A nanobody against a Planctomycetia helix-turn-helix domain protein

The starting design was a 124-residue nanobody with no well-defined way of sitting on its target, a helix-turn-helix domain protein from Planctomycetia. All structures and effects here were computed, and none was measured. Residues are numbered sequentially along each chain, without an antibody numbering scheme.

Target: MTPTRPRRPILADPASTRPAIPPEAPHGIEPMLSIADLARVLAVSRRLIERERAAGRLPRPDLQMGRCPRWRAETIRRWIETGGRA

Starting nanobody: QVQLQQSGGGLVQAGGSLRLSCAASGRTFSINSIGWFRQAPGKEREFVGGIYILINSITYADSVRGRFTISRDDAKATVYLQMNSLKPEDTAVYYCATRLAGGFRWRAENADIWGQGTQVTVSS

Predicted starting complex, target first:
């Protein structure tokens, strides 16, 4: 079936209940990422994120809301770019 | 279904530049990441660089860092690989691919949909 609504630009998930994280922010302000957000944006399972966090291999959260850690997208970008990966 | 159509390869002298394109069509909203891989004759496919679309985060293999740049044009549903300061060692068939959720490492076995491949030949 051909959809009747305009096609979205590449690389957004229109079915998500969360707003798409912008690819770049003009003012440098970025949304906070939950564990579920990390799994989605890094294209890995939530289980892997939680395993890596328990092992201390994720960057420290930028914000801790009780038991709900949050990361700035910039923190995750720097971690990826500086060798959070082999 | 997602399809990846590649273009932009060819023959270039050492020190030169090429830009490869990877145009996506179909259910492009489902793509979370695009990676570039290359395969030289007699070798396994190796990771070159990749982009995590939603956070616009880019990583490169050490062998190409500083010389290759990944960029995107969302209106054209296209990811680019700009290759500068090319060396004969960069000669390979280059592939773009979507990525399955599996691990943090960019591995060819974690790729889902592959582009058709584009030959890049760098002469000395």
């Amino acid at each position: 079936m051909t959809p009747t609504r305009p096609r979205r630009p590449i690389l957004a998930d229109p079915a998500s209940t969360r707003p798409a994280i912008p690819p770049e922010a003009p003012h440098g302000i970025e949304p906070m990422l939950s564990i579920a957000d990390l799994a989605r944006v890094l294209a890995v399972s939530r289980r892997l994120i939680e395993r890596e966090r328990a092992a201390g291999r994720l960057p420290r959260p930028d914000l801790q809301m009780g038991r709900c850690p949050r990361w700035r997208a910039e923190t995750i970008r720097r971690w990826i770019e500086t060798g959070g990966r082999a | 279904q997602v399809q990846l159509q590649q273009s932009g390869g060819g023959l270039v002298q050492a020190g030169g530049s090429l830009r490869l394109s990877c145009a996506a069509s179909g259910r492009t909203f489902s793509i979370n990441s695009i990676g570039w891989f290359r395969q030289a004759p007699g070798k396994e496919r190796e990771f070159v660089g990749g982009i995590y679309i939603l956070i616009n985060s880019i990583t490169y293999a050490d062998s190409v860092r500083g010389r290759f740049t990944i960029s995107r044009d969302d209106a054209k549903a296209t990811v680019y690989l700009q290759m500068n300061s090319l060396k004969p060692e960069d000669t390979a068939v280059y592939y773009c691919a979507t990525r399955l959720a599996g691990g943090f490492r960019w591995r060819a076995e974690n790729a889902d949909i592959w582009g058709q491949g584009t030959q890049v030949t760098v002469s000395s």

The first design combined N32Q in CDR1 with R99Y in CDR3, where neither original residue had an assignable partner. It ranked lower than the start. Lengthening an amide and trading a positive charge for a ring left the placement uncertain, so contacts could not explain the loss.

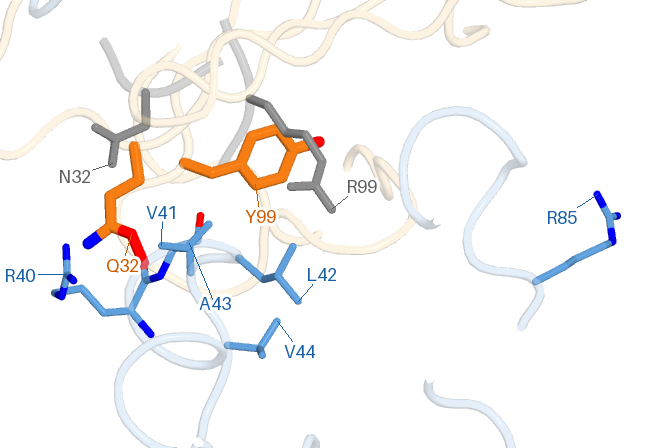
N32Q and R99Y near target Arg40 to Val44, with old side chains gray, new ones orange and target residues blue. Each close-up shows one of several predicted models, with close polar atoms joined by dashes; a bond that most other predictions lack is treated as absent in the text.

Next, G26Y in CDR1 accompanied G102S and F104L in CDR3, again at positions without known contacts. The set was predicted to be tolerated, with essentially no change. The nanobody still had no settled position, and the start was kept.

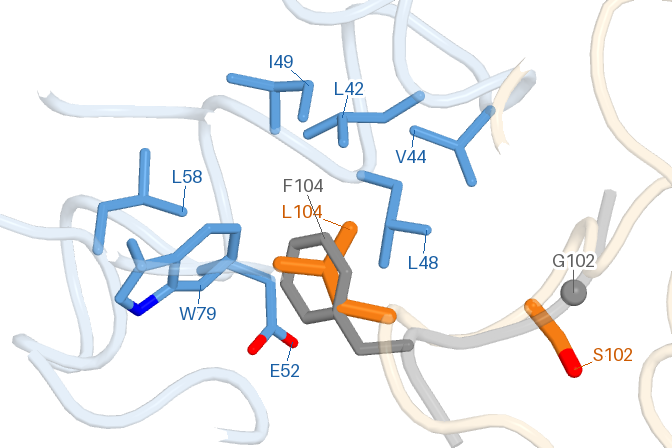
F104L and G102S with target Val44, Leu48, Glu52 and Trp79.

L54F and S57Y in CDR2 were then tried on the unplaced start, together with R99K. Predicted binding was stronger, and a defined complex appeared. Phe54 lay against target Pro31, Leu33 and Val41, and Tyr57 against the helix bearing Arg77, Ile80 and Glu81. Lys99 hydrogen-bonded to the backbone of target Ala43. The rings probably supplied useful nonpolar surface while the lysine held a loop, though their shares could not be separated. This became the best design so far.

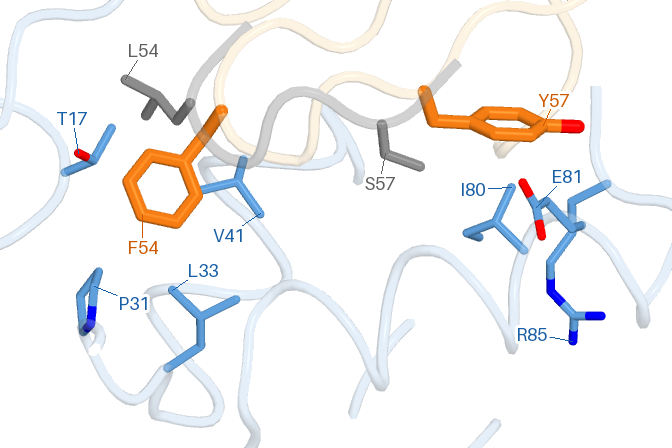
L54F and S57Y with target Pro31, Leu33, Val41, Ile80 and Glu81.

On that background came F29S, N56D and Y57H. Phe29 had grazed target Ser16 and Asn56 had grazed target Arg77, which Tyr57 contacted more fully. The combination was expected to hurt. Ser29 reached target Pro9, but His57 kept only Ile80 and Glu81. Asp56 remained marginal to Arg77, so its charge apparently found no useful salt bridge.

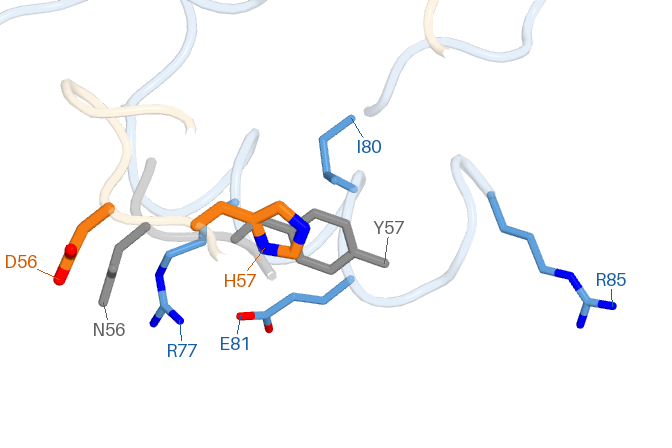
Y57H and N56D beside target Arg77, Ile80 and Glu81.

N56D was also paired with N32K, replacing an asparagine that touched target Arg40 and Val41 and hydrogen-bonded to the Arg40 backbone. This design ranked far lower and could not be placed reliably. Losing that bond may have mattered in this setting, as may the new charge at 56.

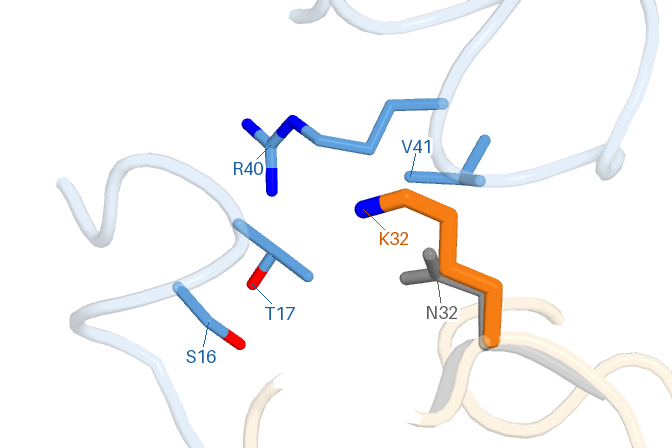
N32K laid onto the earlier pose, near target Arg40 and Val41.

I31Q changed a CDR1 residue with no persistent contact, while T59I changed a CDR2 threonine resting on target Ala86. The pair was expected to reduce affinity, and the binding position became uncertain. Isoleucine lacks threonine's hydroxyl, but the contacts offered no clear explanation.

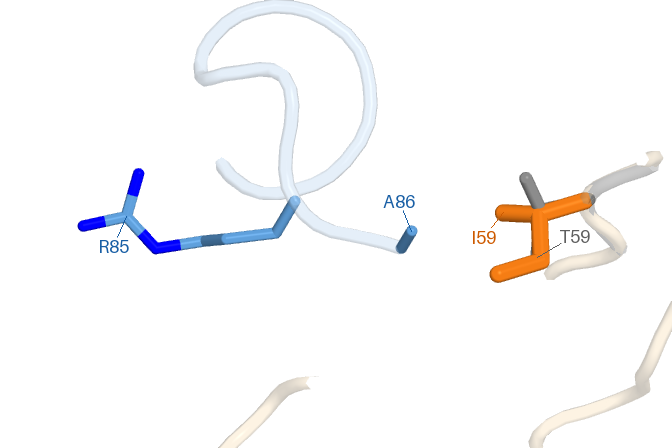
T59I laid onto the earlier pose, beside target Arg85 and Ala86.

Another design joined F29S to F54V and I55F. Phe54 had covered the target patch around Leu33 and Val41, and Ile55 had fitted against the helical Ala73, Ile76 and Arg77. Predicted binding was much weaker, without a dependable pose. Shrinking one hydrophobic side chain while enlarging its neighbor plausibly spoiled the fit of CDR2.

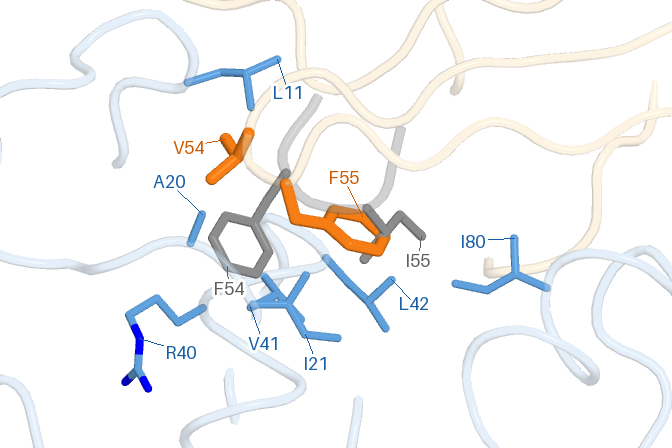
I55F and F54V with target Arg40, Val41, Leu42 and Ile80.

I31S and N56F altered peripheral residues, and the accompanying F104M replaced a ring lying among target Val44, Leu48, Trp79, Ile80 and Arg85. Together they were predicted to be severely damaging, and the complex lost definition. Flexible methionine may have filled that broad site less well, although the other substitutions could also have contributed.

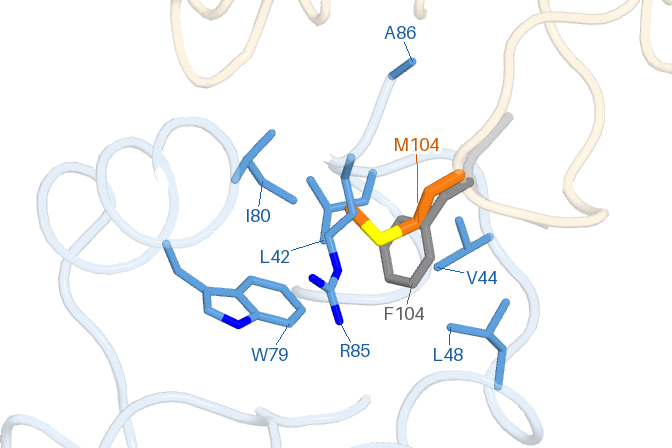
F104M laid onto the earlier pose, among target Val44, Leu48, Trp79 and Ile80.

In CDR3, L100V was combined with G102S. Leu100 had only brushed target Ala43, whereas Gly102 made backbone hydrogen bonds with Ala43 and Ser45. The design ranked lower and had no clear placement. Glycine's flexibility may have eased that close approach between backbones.

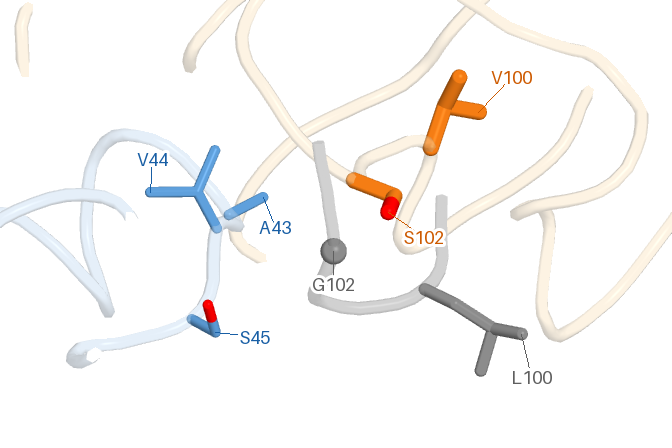
G102S and L100V beside target Ala43, Val44 and Ser45.

I31V, away from the contacts, was tried with Y57H and F104W, which replaced the rings beside target Arg77 and Trp79, respectively. Predicted binding was weaker. Trp104 gained target Leu42 and Glu52 but gave up Ile80 and Arg85, and His57 again lacked Arg77. The reduced contact with that helix perhaps outweighed the gains.

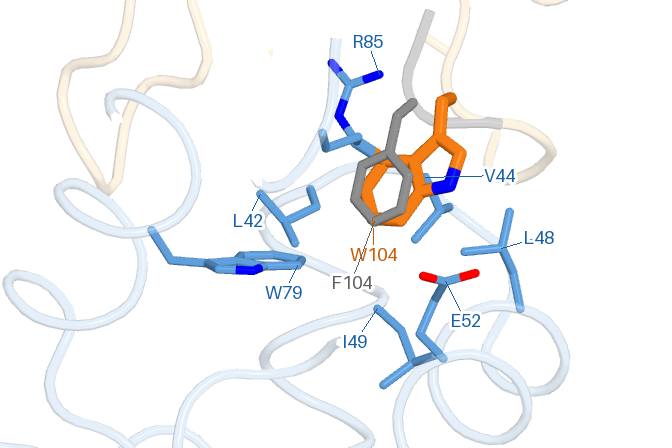
F104W among target Leu42, Val44, Leu48, Glu52 and Trp79.

G26M, at a position with no steady partner, came with Y57V and G103T. Tyr57 had spanned target Arg77, Ile80 and Glu81, and Gly103 had skimmed Ala43, Val44 and Leu48. These were expected to hurt, and no reliable pose emerged. Valine may have been too short, or threonine too bulky so near the target.

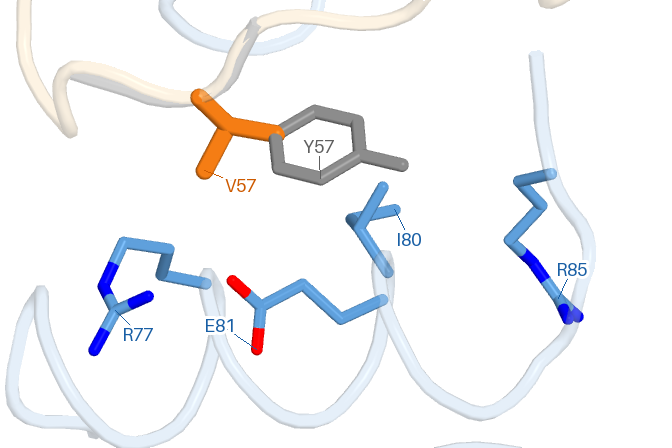
Y57V laid onto the earlier pose, beside target Arg77, Ile80 and Glu81.

F29S and N56D, both at the rim, returned with F104Y in the largely nonpolar site by target Leu48 and Trp79. The design ranked far lower, its position unresolved. Burying a hydroxyl could have been costly, though both companion substitutions had already appeared in poorer designs.

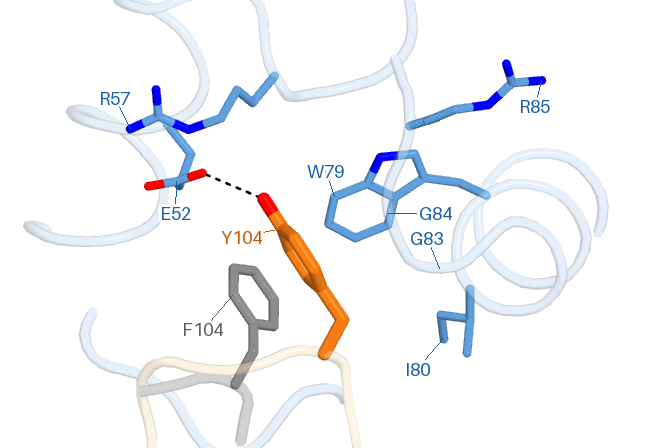
F104Y near target Glu52, Trp79 and Ile80.

F54L restored the original leucine against target Pro31, Leu33 and Val41, while W106L removed a CDR3 ring touching target Ala86. This was expected to reduce affinity sharply, and the defined pose disappeared. The result fitted a need for a ring at 54, but Trp106 might also have been supporting its own loop.

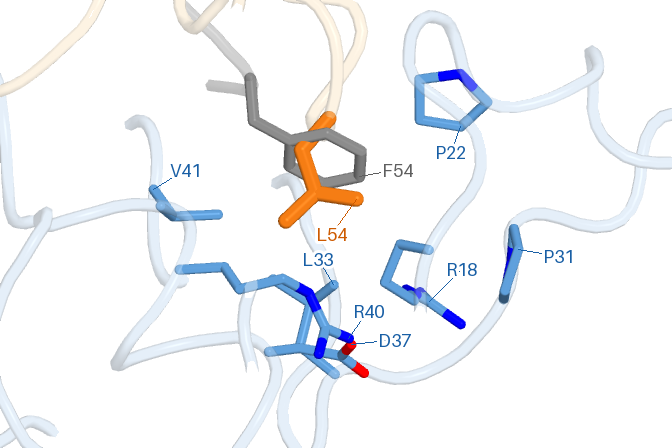
F54L near target Pro31, Leu33 and Val41.

F29W enlarged the residue grazing target Ser16, and I55A cut back the one against target Ala73, Ile76 and Arg77. Predicted binding was far weaker, with no settled arrangement. Alanine probably left a gap beside the helix, though the tryptophan's effect was not isolated.

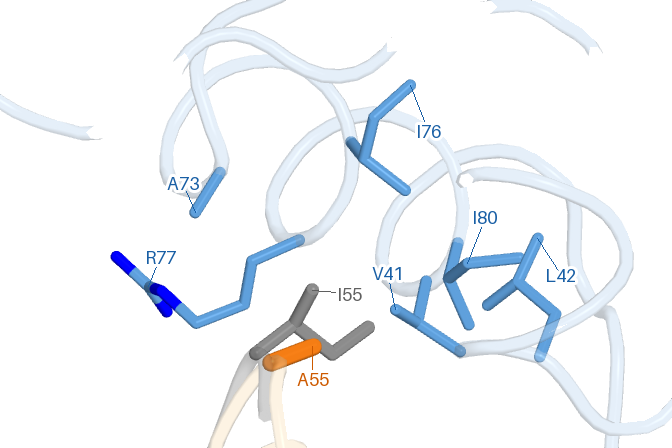
I55A laid onto the earlier pose, near target Ala73, Ile76 and Arg77.

In CDR1, I31V was paired with S33V. Ile31 had no lasting contact, and Ser33 only just reached target Ala43. The pair was expected to help greatly. Val31 stayed out of contact, while Val33 settled against Ala43, even as binder Ala101 lost target Val44 and binder Phe104 lost Arg85. A nonpolar valine meeting alanine's methyl group was the likeliest explanation, although S33V was never tested alone. Both valines were carried into the new best design so far.

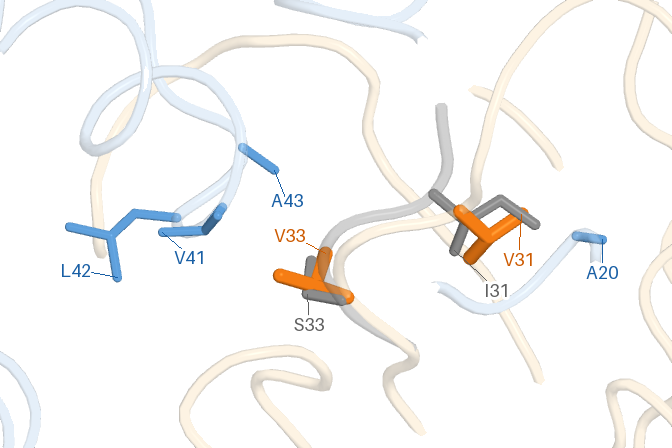
S33V and I31V near target Val41, Leu42 and Ala43, with the old binder laid onto the new pose.

F29L, I53V and Y57V followed. Phe29 now lightly touched target Pro9, Arg18 and Ala20, Ile53 had no regular partner, and Tyr57 still lay along its target helix. The design ranked lower. Leu29 made no steady contact, and Val57 fell short of target Glu81. The nanobody shifted, parting Asn32 from target Arg40 and Val41, and Phe54 from Leu33. New contacts from Phe54 to target Arg40 and Phe104 to Ile49 apparently did not compensate.

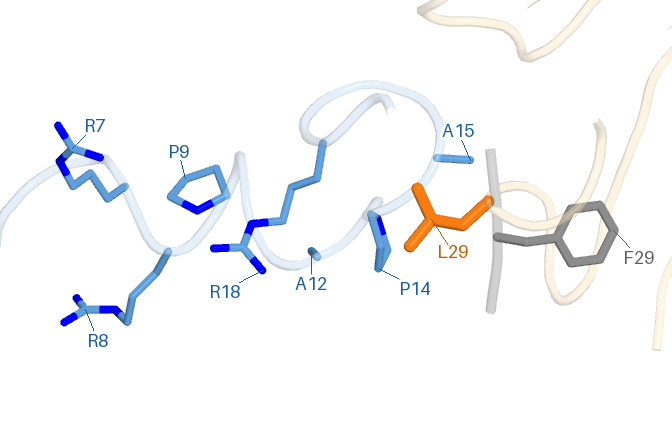
F29L near target Arg7, Pro9 and Arg18.

Y57R put a positive charge where tyrosine had met target Arg77, Ile80 and Glu81, and L100I altered the slight contact with target Ala43. The pair was predicted to be highly damaging, leaving the placement uncertain. Arginine might have paired with Glu81, but repulsion from Arg77 and the loss of a ring may have counted for more.

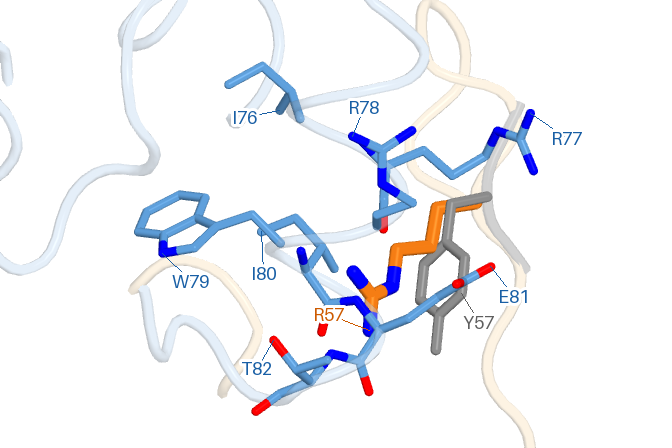
Y57R laid onto the earlier pose, beside target Arg77, Ile80 and Glu81.

N32K, Y57H and F104W were then combined. Asn32 had hydrogen-bonded to the backbone of target Arg40, Tyr57 had covered Arg77, Ile80 and Glu81, and Phe104 had touched Val44, Leu48, Glu52 and Trp79. The set was expected to enhance affinity, and all three were kept. In a shifted pose, Lys32 lay against target Arg40 and Ala43, and Trp104 against Leu48, Trp79, Gly83 and Gly84. His57 retained all of tyrosine's partners and hydrogen-bonded to target Glu81, as did binder Thr59, while binder Ile55 exchanged target Ile76 for Val41. Each substitution had appeared earlier in a poorer design, so the gain probably depended on their combination or on the improved CDR1.

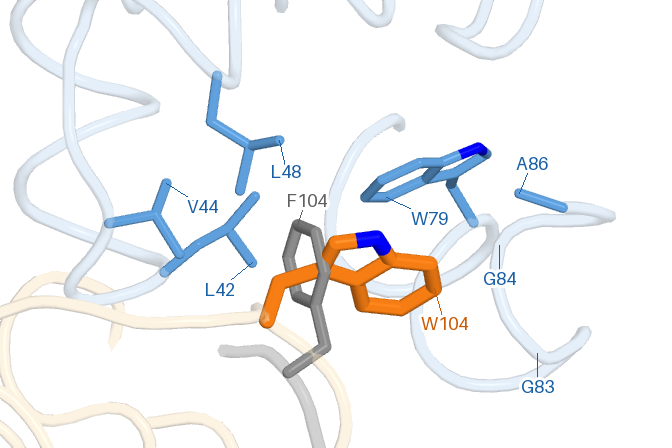
F104W among target Leu48, Trp79, Gly83 and Gly84.

That design was the best overall, carrying I31V, N32K, S33V, L54F, S57H, R99K and F104W. It ranked far higher than the start, with moderate confidence in its predicted interface.

Final nanobody: QVQLQQSGGGLVQAGGSLRLSCAASGRTFSVKVIGWFRQAPGKEREFVGGIYIFINHITYADSVRGRFTISRDDAKATVYLQMNSLKPEDTAVYYCATKLAGGWRWRAENADIWGQGTQVTVSS

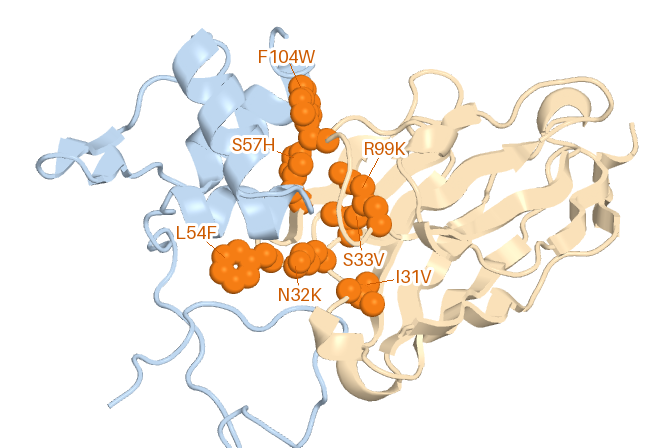
The final complex, with the target pale blue, the binder pale orange and side chains differing from the start as orange spheres.

For this target, the predictions favored hydrophobic coverage supported by a few hydrogen bonds. In CDR2, that meant Phe54 over target Leu33 and Val41, Ile55 between Val41 and Arg77, and the unchanged Tyr52 on Leu42 and Ile80. Position 57 favored a ring able to hydrogen-bond, with histidine and Thr59 engaging target Glu81 in the final pose. Around target Ala43, the preferred residues were a small nonpolar Val33, Lys99 bonding to the backbone and, depending on context, Lys32. Position 104 favored a large, mostly nonpolar ring against target Leu48 and Trp79.

The predictions disfavored designs with smaller side chains at 54 or 55, phenylalanine at 55, aspartate at 56, valine or arginine at 57, or methionine or tyrosine at 104. Replacing Phe29, Gly102 or Gly103 brought no gain. Because every design changed several residues, these preferences applied most securely to the combinations tried.